Mutational analysis of a minibinder against a Didymella AA1-like protein

The starting design was an 87-residue minibinder that laid its first two helices across strands and adjoining loops of an AA1-like domain-containing protein from Didymella. All structures and binding outcomes described here were computational predictions, not measurements.

Target sequence: MRFHLSTVILALLSLAACAPSADVTNTDVSRTVDIRAGEPAAAAQAPRAAPSSFLVQSFEVWMPFPLYKGSMKSRAIFEVSMFPSVADWSATCWTTTSETLCDPNVWYNCTVSAENERVMFRFGQDLTSVDIKRRWTYGETTMTVTASEPAVWNEGMNPQRQNVTVSQWGKCYKRPNGWKLDWKTMVG

Starting binder: SKKEKIKDEINELLAKLHFVKRIVSKKTGGKPSEEIQEKFQKAREVALKILNTYMESDDISEEVLKEIKSLMKKYLKIMKIILKLAQ

Co-folded model of the target and the binder:
């Protein structure tokens, strides 16, 4: 039987991507979102402070080394919610690009359920920061909130501190625990 | 194109997750059961697999398309189960 070239390429890209193993599908993601998944009643029961940050979950970015940029695409995926939680609001942010992923002049769209809402993200150069912007309409008022957070990446050998995996093709950046991005601006 | 059409279908699927979360919050008074929460987490894992499969492919072969469609059906089945549990 002859192999399809695209099948071989997919297998090679999977090996080069964010450590494509059982650990990539590890359920530790559920632990990093304990605020939402483990405490569903807390958002509805107690009086809570108004939201002041985004909570980023299941953060994963893969970027090929410059040598392989022409044959491999960068990709990003993560979930966003409010902290404290608001009405179980969330968004899925994802992109793939053959261009420079971490370009502070480029905003990417997230997927939301409401048409009167737009959520976008961008990365600072070399993934040194993550910015999230949400614009939504409440009545006749349009609210815009922006969060910007420096990101620190550790390629060390300590599994508890390591959040970057380096392969022969590129780097995989993961944050398994929830990551708070405090709001920097709010305009309404 | 075939890849752009699948991208649109994936985004529609992801929007359903967020819509179902809102419905469940309303029906449970913001207090979904642990079983519902586990189903949401499982659905999120399926969605992640759909996205990784899509993003790892430059061209969507028939084999990759079948895998993505199969995962989409699994996702929608989980959403239906969640809505039943929230009744």
């Amino acid at each position: 039987m002859r192999f399809h070239l695209s099948t071989v390429i997919l297998a090679l890209l999977s090996l080069a991507a964010c450590a494509p193993s059982a650990d990539v599908t590890n359920t530790d993601v559920s632990r990093t979102v304990d605020i939402r998944a483990g405490e569903p009643a807390a958002a509805a029961q107690a009086p809570r402070a108004a939201p002041s940050s985004f909570l980023v979950q299941s953060f994963e970015v893969w970027m090929p080394f410059p040598l392989y940029k022409g044959s491999m695409k960068s990709r990003a995926i993560f979930e966003v919610s409010m902290f404290p939680s608001v009405a179980d609001w969330s968004a899925t942010c994802w992109t793939t690009t053959s261009e420079t992923l971490c370009d502070p002049n480029v905003w990417y769209n997230c997927t939301v359920s409401a048409e009167n809402e737009r959520v976008m993200f961008r990365f600072g150069q070399d993934l040194t920061s993550v910015d999230i912007k949400r614009r939504w309409t409440y009545g006749e008022t349009t609210m815009t909130v922006t969060a910007s957070e420096p990101a620190v990446w550790n390629e060390g050998m300590n599994p508890q501190r390591q959040n970057v995996t380096v392969s022969q093709w590129g780097k995989c950046y993961k944050r398994p625990n929830g990551w708070k991005l405090d709001w920097k601006t709010m305009v309404g | 194109s075939k890849k752009e059409k699948i991208k649109d279908e994936i985004n529609e699927l992801l929007a359903k997750l967020h819509f179902v979360k809102r419905i469940v919050s309303k029906k449970t008074g913001g207090k979904p059961s642990e079983e519902i929460q586990e189903k949401f987490q499982k659905a999120r894992e399926v969605a992640l697999k759909i996205l990784n499969t899509y993003m790892e492919s430059d061209d969507i072969s028939e084999e990759v398309l079948k895998e993505i469609k199969s995962l989409m059906k699994k996702y929608l089945k989980i959403m239906k189960i969640i809505l039943k549990l929230a009744q």

Helix 1 of the binder ran past target residues Asp88, Ser90, Thr92 and Thr111, helix 2 covered Arg75, Ile77 and Glu79, and both met the target's Trp94. Each variant was built on and compared with the best design so far, called the reference.

The first mutation, M55L, replaced a helix 2 methionine that rested on the target's Arg75, Trp94 and Thr96. The variant was predicted to bind worse and was set aside. It had no reliable docked position, perhaps because branched leucine adapted less readily than flexible methionine to this arrangement of the helices.

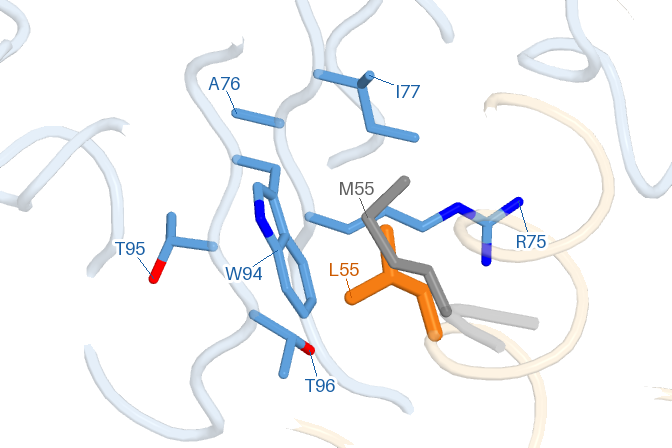
M55L with the old side chain in gray, the new in orange, and target residues including Arg75, Trp94 and Thr96 in blue. Only one of the repeated predictions is pictured each time, with dashes for its possible hydrogen bonds; a bond that most other predictions lack is treated as absent in the text.

L51A shortened a helix 2 leucine lying against the target's Ile77 and Trp94. Predicted to bind far better, this variant became the reference. Ala51 touched only Trp94, and the binder shifted so that its Ile10 and Asn11 also packed against that ring. Removing bulk probably let both helices settle around the tryptophan.

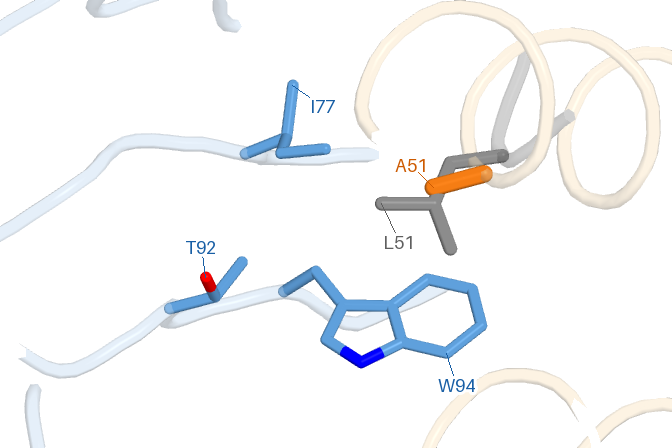
L51A beside target Ile77, Thr92 and Trp94.

L17D altered a helix 1 leucine with no lasting target contact. The variant was predicted to bind far worse and was discarded. Asp17 only grazed the target's Ser90, while the binder moved and its Asn11 lost its packing on Trp94. A charge may have disturbed the binder's own hydrophobic packing.

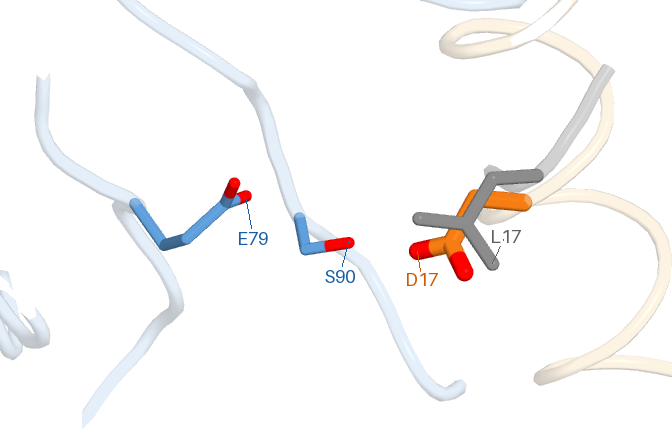
L17D near target Glu79 and Ser90.

L14R/H18V changed two helix 1 residues. Leu14 had packed against the target's Thr92, Trp94 and Thr111, while His18 had hydrogen-bonded to Ser90 and Thr92, including their backbone. The pair was predicted to bind far worse, and no convincing complex formed. Valine cannot make those side-chain bonds and arginine would bring charge into a packed site, so either could have been responsible.

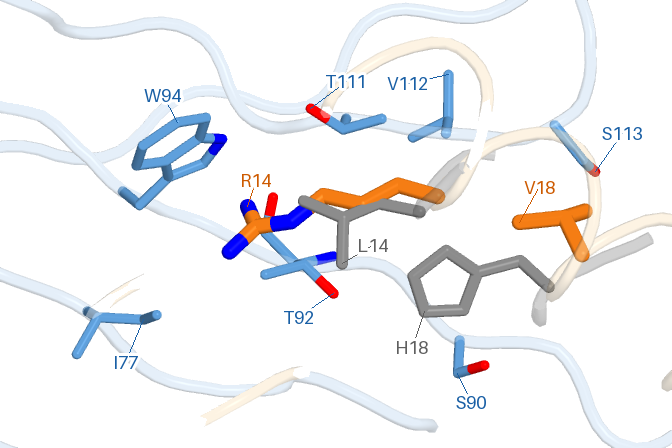
L14R/H18V overlaid on the reference pose, with target Ser90, Thr92, Trp94 and Thr111.

With K7P, a helix 1 lysine leaning on the target's Trp94 became proline. This variant was predicted to bind about as well as the reference, which was retained. Pro7 merely brushed the ring, and the binder's Ala51 lost contact with it. The lysine's packing therefore seemed dispensable.

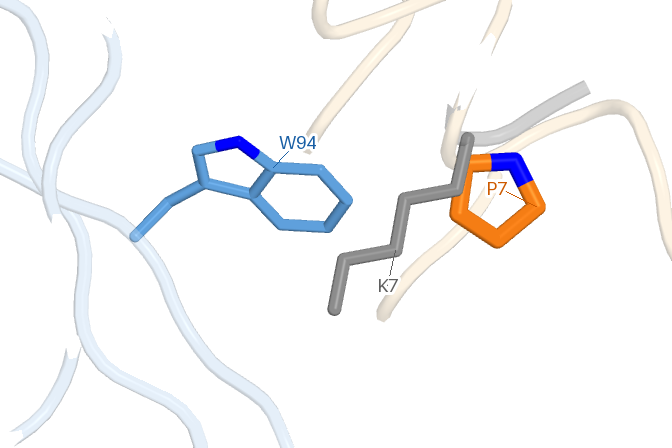
K7P beside target Trp94.

G29A/A51I combined a mutation at a loop glycine, which had no steady target contact, with one at the alanine facing the target's Trp94. The variant was predicted to bind far worse and was dropped. Ile51 reached both Ile77 and Trp94, but the binder's Met55 left Ile77 and its Glu56 lost a salt bridge to Arg75. Renewed bulk plausibly displaced helix 2, although the loop mutation may have contributed.

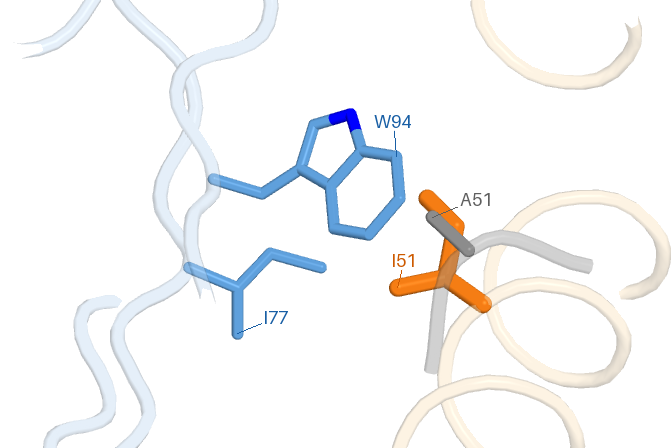
A51I with target Ile77 and Trp94.

L14F/A51N replaced two binder residues touching the target's Trp94, of which Leu14 also met Thr92 and Thr111. Again the variant was predicted to bind far worse, and it could not be placed with confidence. Both side chains were larger than before, suggesting crowding, though their effects were not separated.

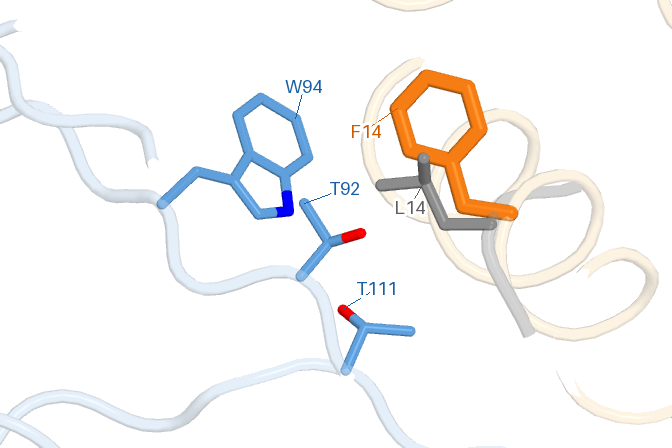
L14F overlaid on the reference pose, with target Thr92, Trp94 and Thr111.

In I10A/F19L, the binder's Ile10 had packed on the target's Trp94, and Phe19 had only skimmed Ser113. This combination was predicted to bind far worse and was rejected. The new residues kept the same partners in a shifted pose, so the contacts offered little explanation.

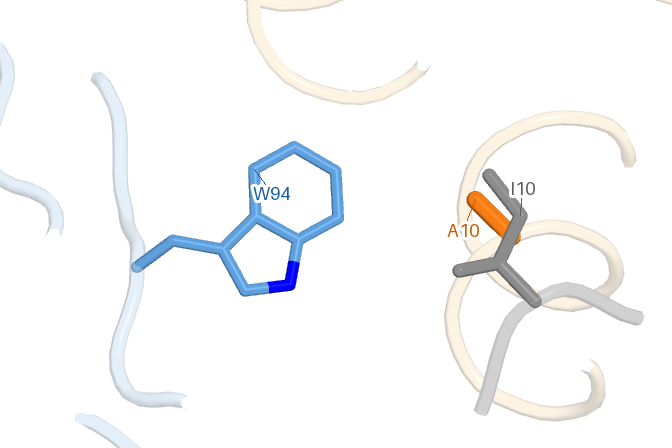
I10A next to target Trp94.

N11Q/R44S altered one residue on each helix. Asn11 had hydrogen-bonded to the target's Trp94 and Thr111, and Arg44 had hydrogen-bonded to Ser58 and lain against Glu79. The variant was predicted to bind better and became the reference. Those bonds disappeared, with Gln11 packing on Trp94 and Ser44 hardly reaching Glu79. Meanwhile the binder's Leu48 gained Glu79 and its Met55 gained Thr95. Closer seating of helix 2 may have outweighed the losses, but neither mutation could be credited alone.

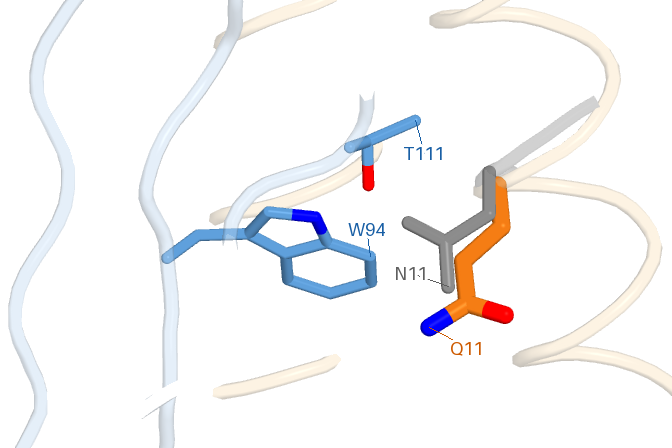
N11Q with target Trp94 and Thr111.

Q11L/S44V made the same positions hydrophobic, replacing the glutamine on the target's Trp94 and the serine just touching Glu79. It was predicted to bind far worse, with no dependable docking, and was abandoned. At least one of these sites may prefer a polar side chain.

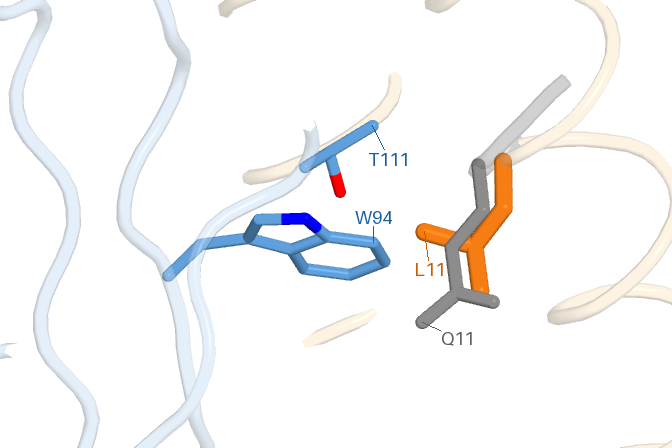
Q11L overlaid on the reference pose, with target Trp94 and Thr111.

F19V shrank the helix 1 phenylalanine that glanced off the target's Ser113. Despite that marginal contact, the variant was predicted to bind far worse. Val19 still grazed Ser113 and the binder's Arg22 gained a hydrogen bond to it, but Leu48 lost Glu79. Since Leu19 had also appeared in a poorer variant, the ring may have supported the binder's own structure.

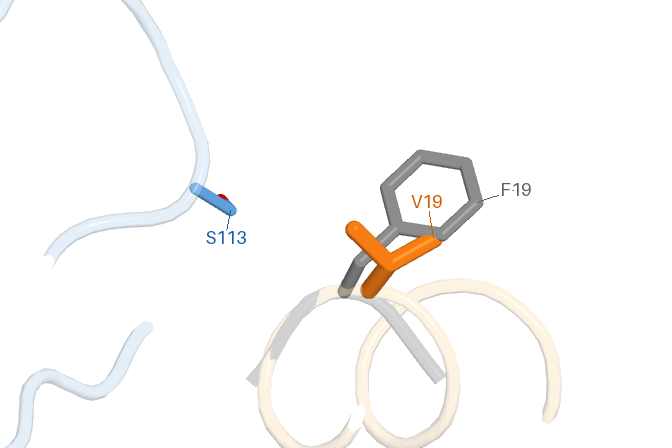
F19V near target Ser113, with the reference overlaid on the new pose.

H18E replaced the histidine that hydrogen-bonded to the target's Ser90 and Thr92 and packed against Ala91. On its own, this mutation gave a variant predicted to bind far worse, lacking a trustworthy pose. A carboxylate cannot donate hydrogen bonds as histidine does, and nearby acidic target residues might have repelled it.

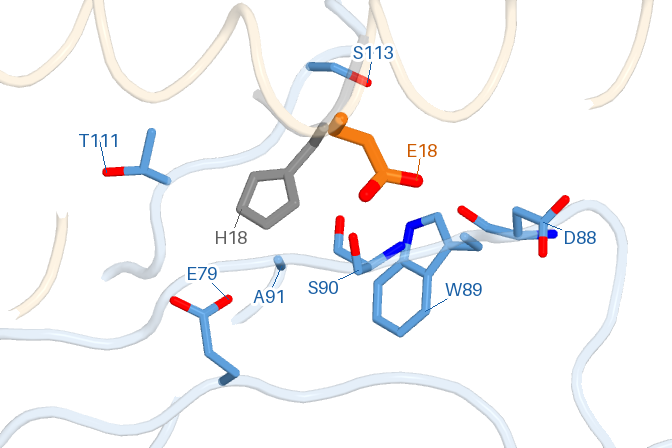
H18E overlaid on the reference pose, with target Glu79, Asp88, Ser90 and Ala91.

N52K/M55L targeted helix 2, where Asn52 had lightly touched the target's Glu60, Arg75 and Ile77, and Met55 had covered Arg75, Ile77 and Trp94 through Thr96. Predicted to bind better, it was adopted as the reference. Lys52 formed a salt bridge with Glu60 and packed on Ile77, while Leu55 kept methionine's contacts. The binder's Arg22 and Ser25 gained packing on Trp89 and Ala87, respectively, although Glu56 lost its salt bridge. The new charge pair was a plausible cause, but was not tested alone. Leucine's earlier result suggested that its fit depended on the surrounding mutations.

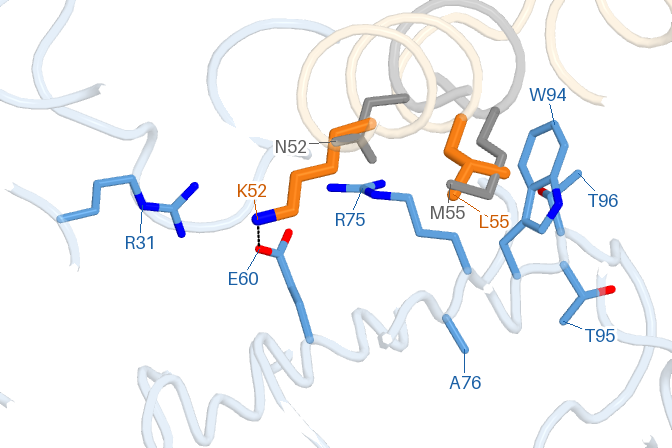
N52K/M55L with target Glu60, Arg75, Trp94 and Thr96.

R22E/Q37K changed two binder charges. Arg22 had hydrogen-bonded to the backbone of the target's Ala87 and packed on Trp89, close to the like-charged Arg134, while Gln37 had no persistent contact. The variant was predicted to bind far worse and found no credible pose. Losing arginine's grip on the loop may have mattered more than relieving repulsion, though Lys37 could not be excluded as a cause.

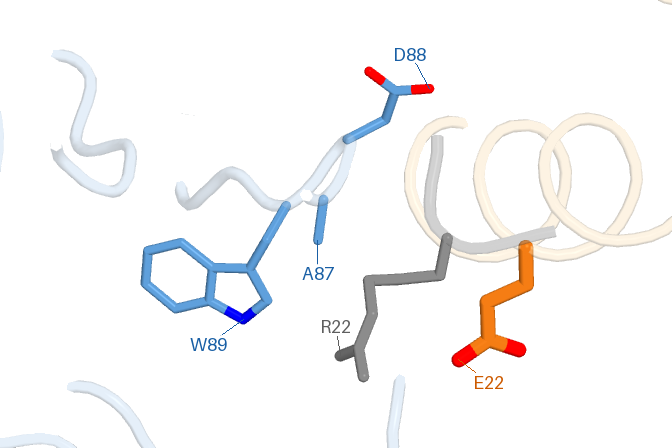
R22E beside target Ala87, Asp88 and Trp89.

E56Q neutralized a helix 2 glutamate that lay against the target's Arg75 and near Glu60. The variant was predicted to bind much like the reference and was not retained. Gln56 still packed on Arg75, while the binder's Ser25 lost Ala87. Charge here apparently mattered little between oppositely charged neighbors.

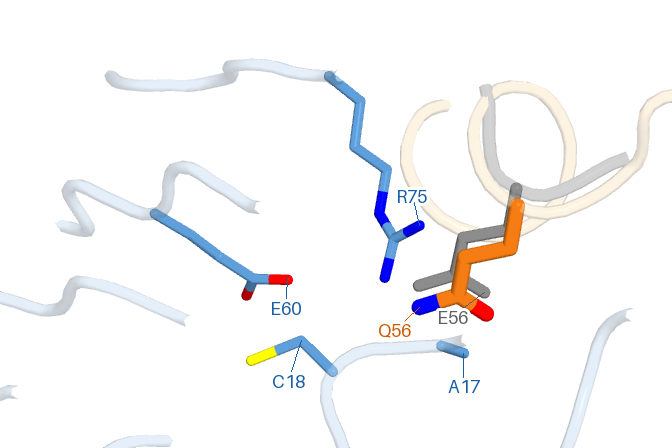
E56Q with target Glu60 and Arg75.

The best design thus carried N11Q/R44S/L51A/N52K/M55L. It was predicted to bind far better than the start, with a confidently modelled interface.

Final binder: SKKEKIKDEIQELLAKLHFVKRIVSKKTGGKPSEEIQEKFQKASEVALKIAKTYLESDDISEEVLKEIKSLMKKYLKIMKIILKLAQ

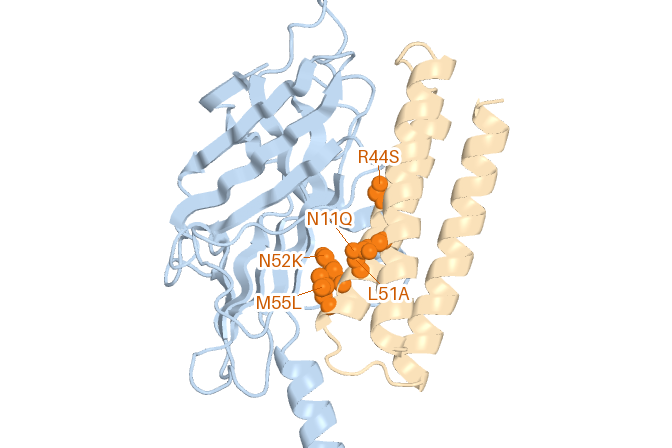
The final complex, with the target pale blue, the binder pale orange and the mutated side chains as orange spheres.

Overall, the predictions favored a binder that enclosed the target's Trp94 with aliphatic residues at positions 10, 14 and 55, glutamine at 11, tyrosine at 54 and a small alanine at 51. They favored histidine at 18 for hydrogen bonding to Ser90 and Thr92 and, on evidence from paired mutations, arginine at 22 against the Ala87 loop, serine at 44 and lysine at 52 opposite Glu60. They disfavored extra bulk at 14 or 51, acidic residues at 17 or 18, hydrophobic residues at 11 and 44 together, and shrinking Phe19, even though it scarcely met the target.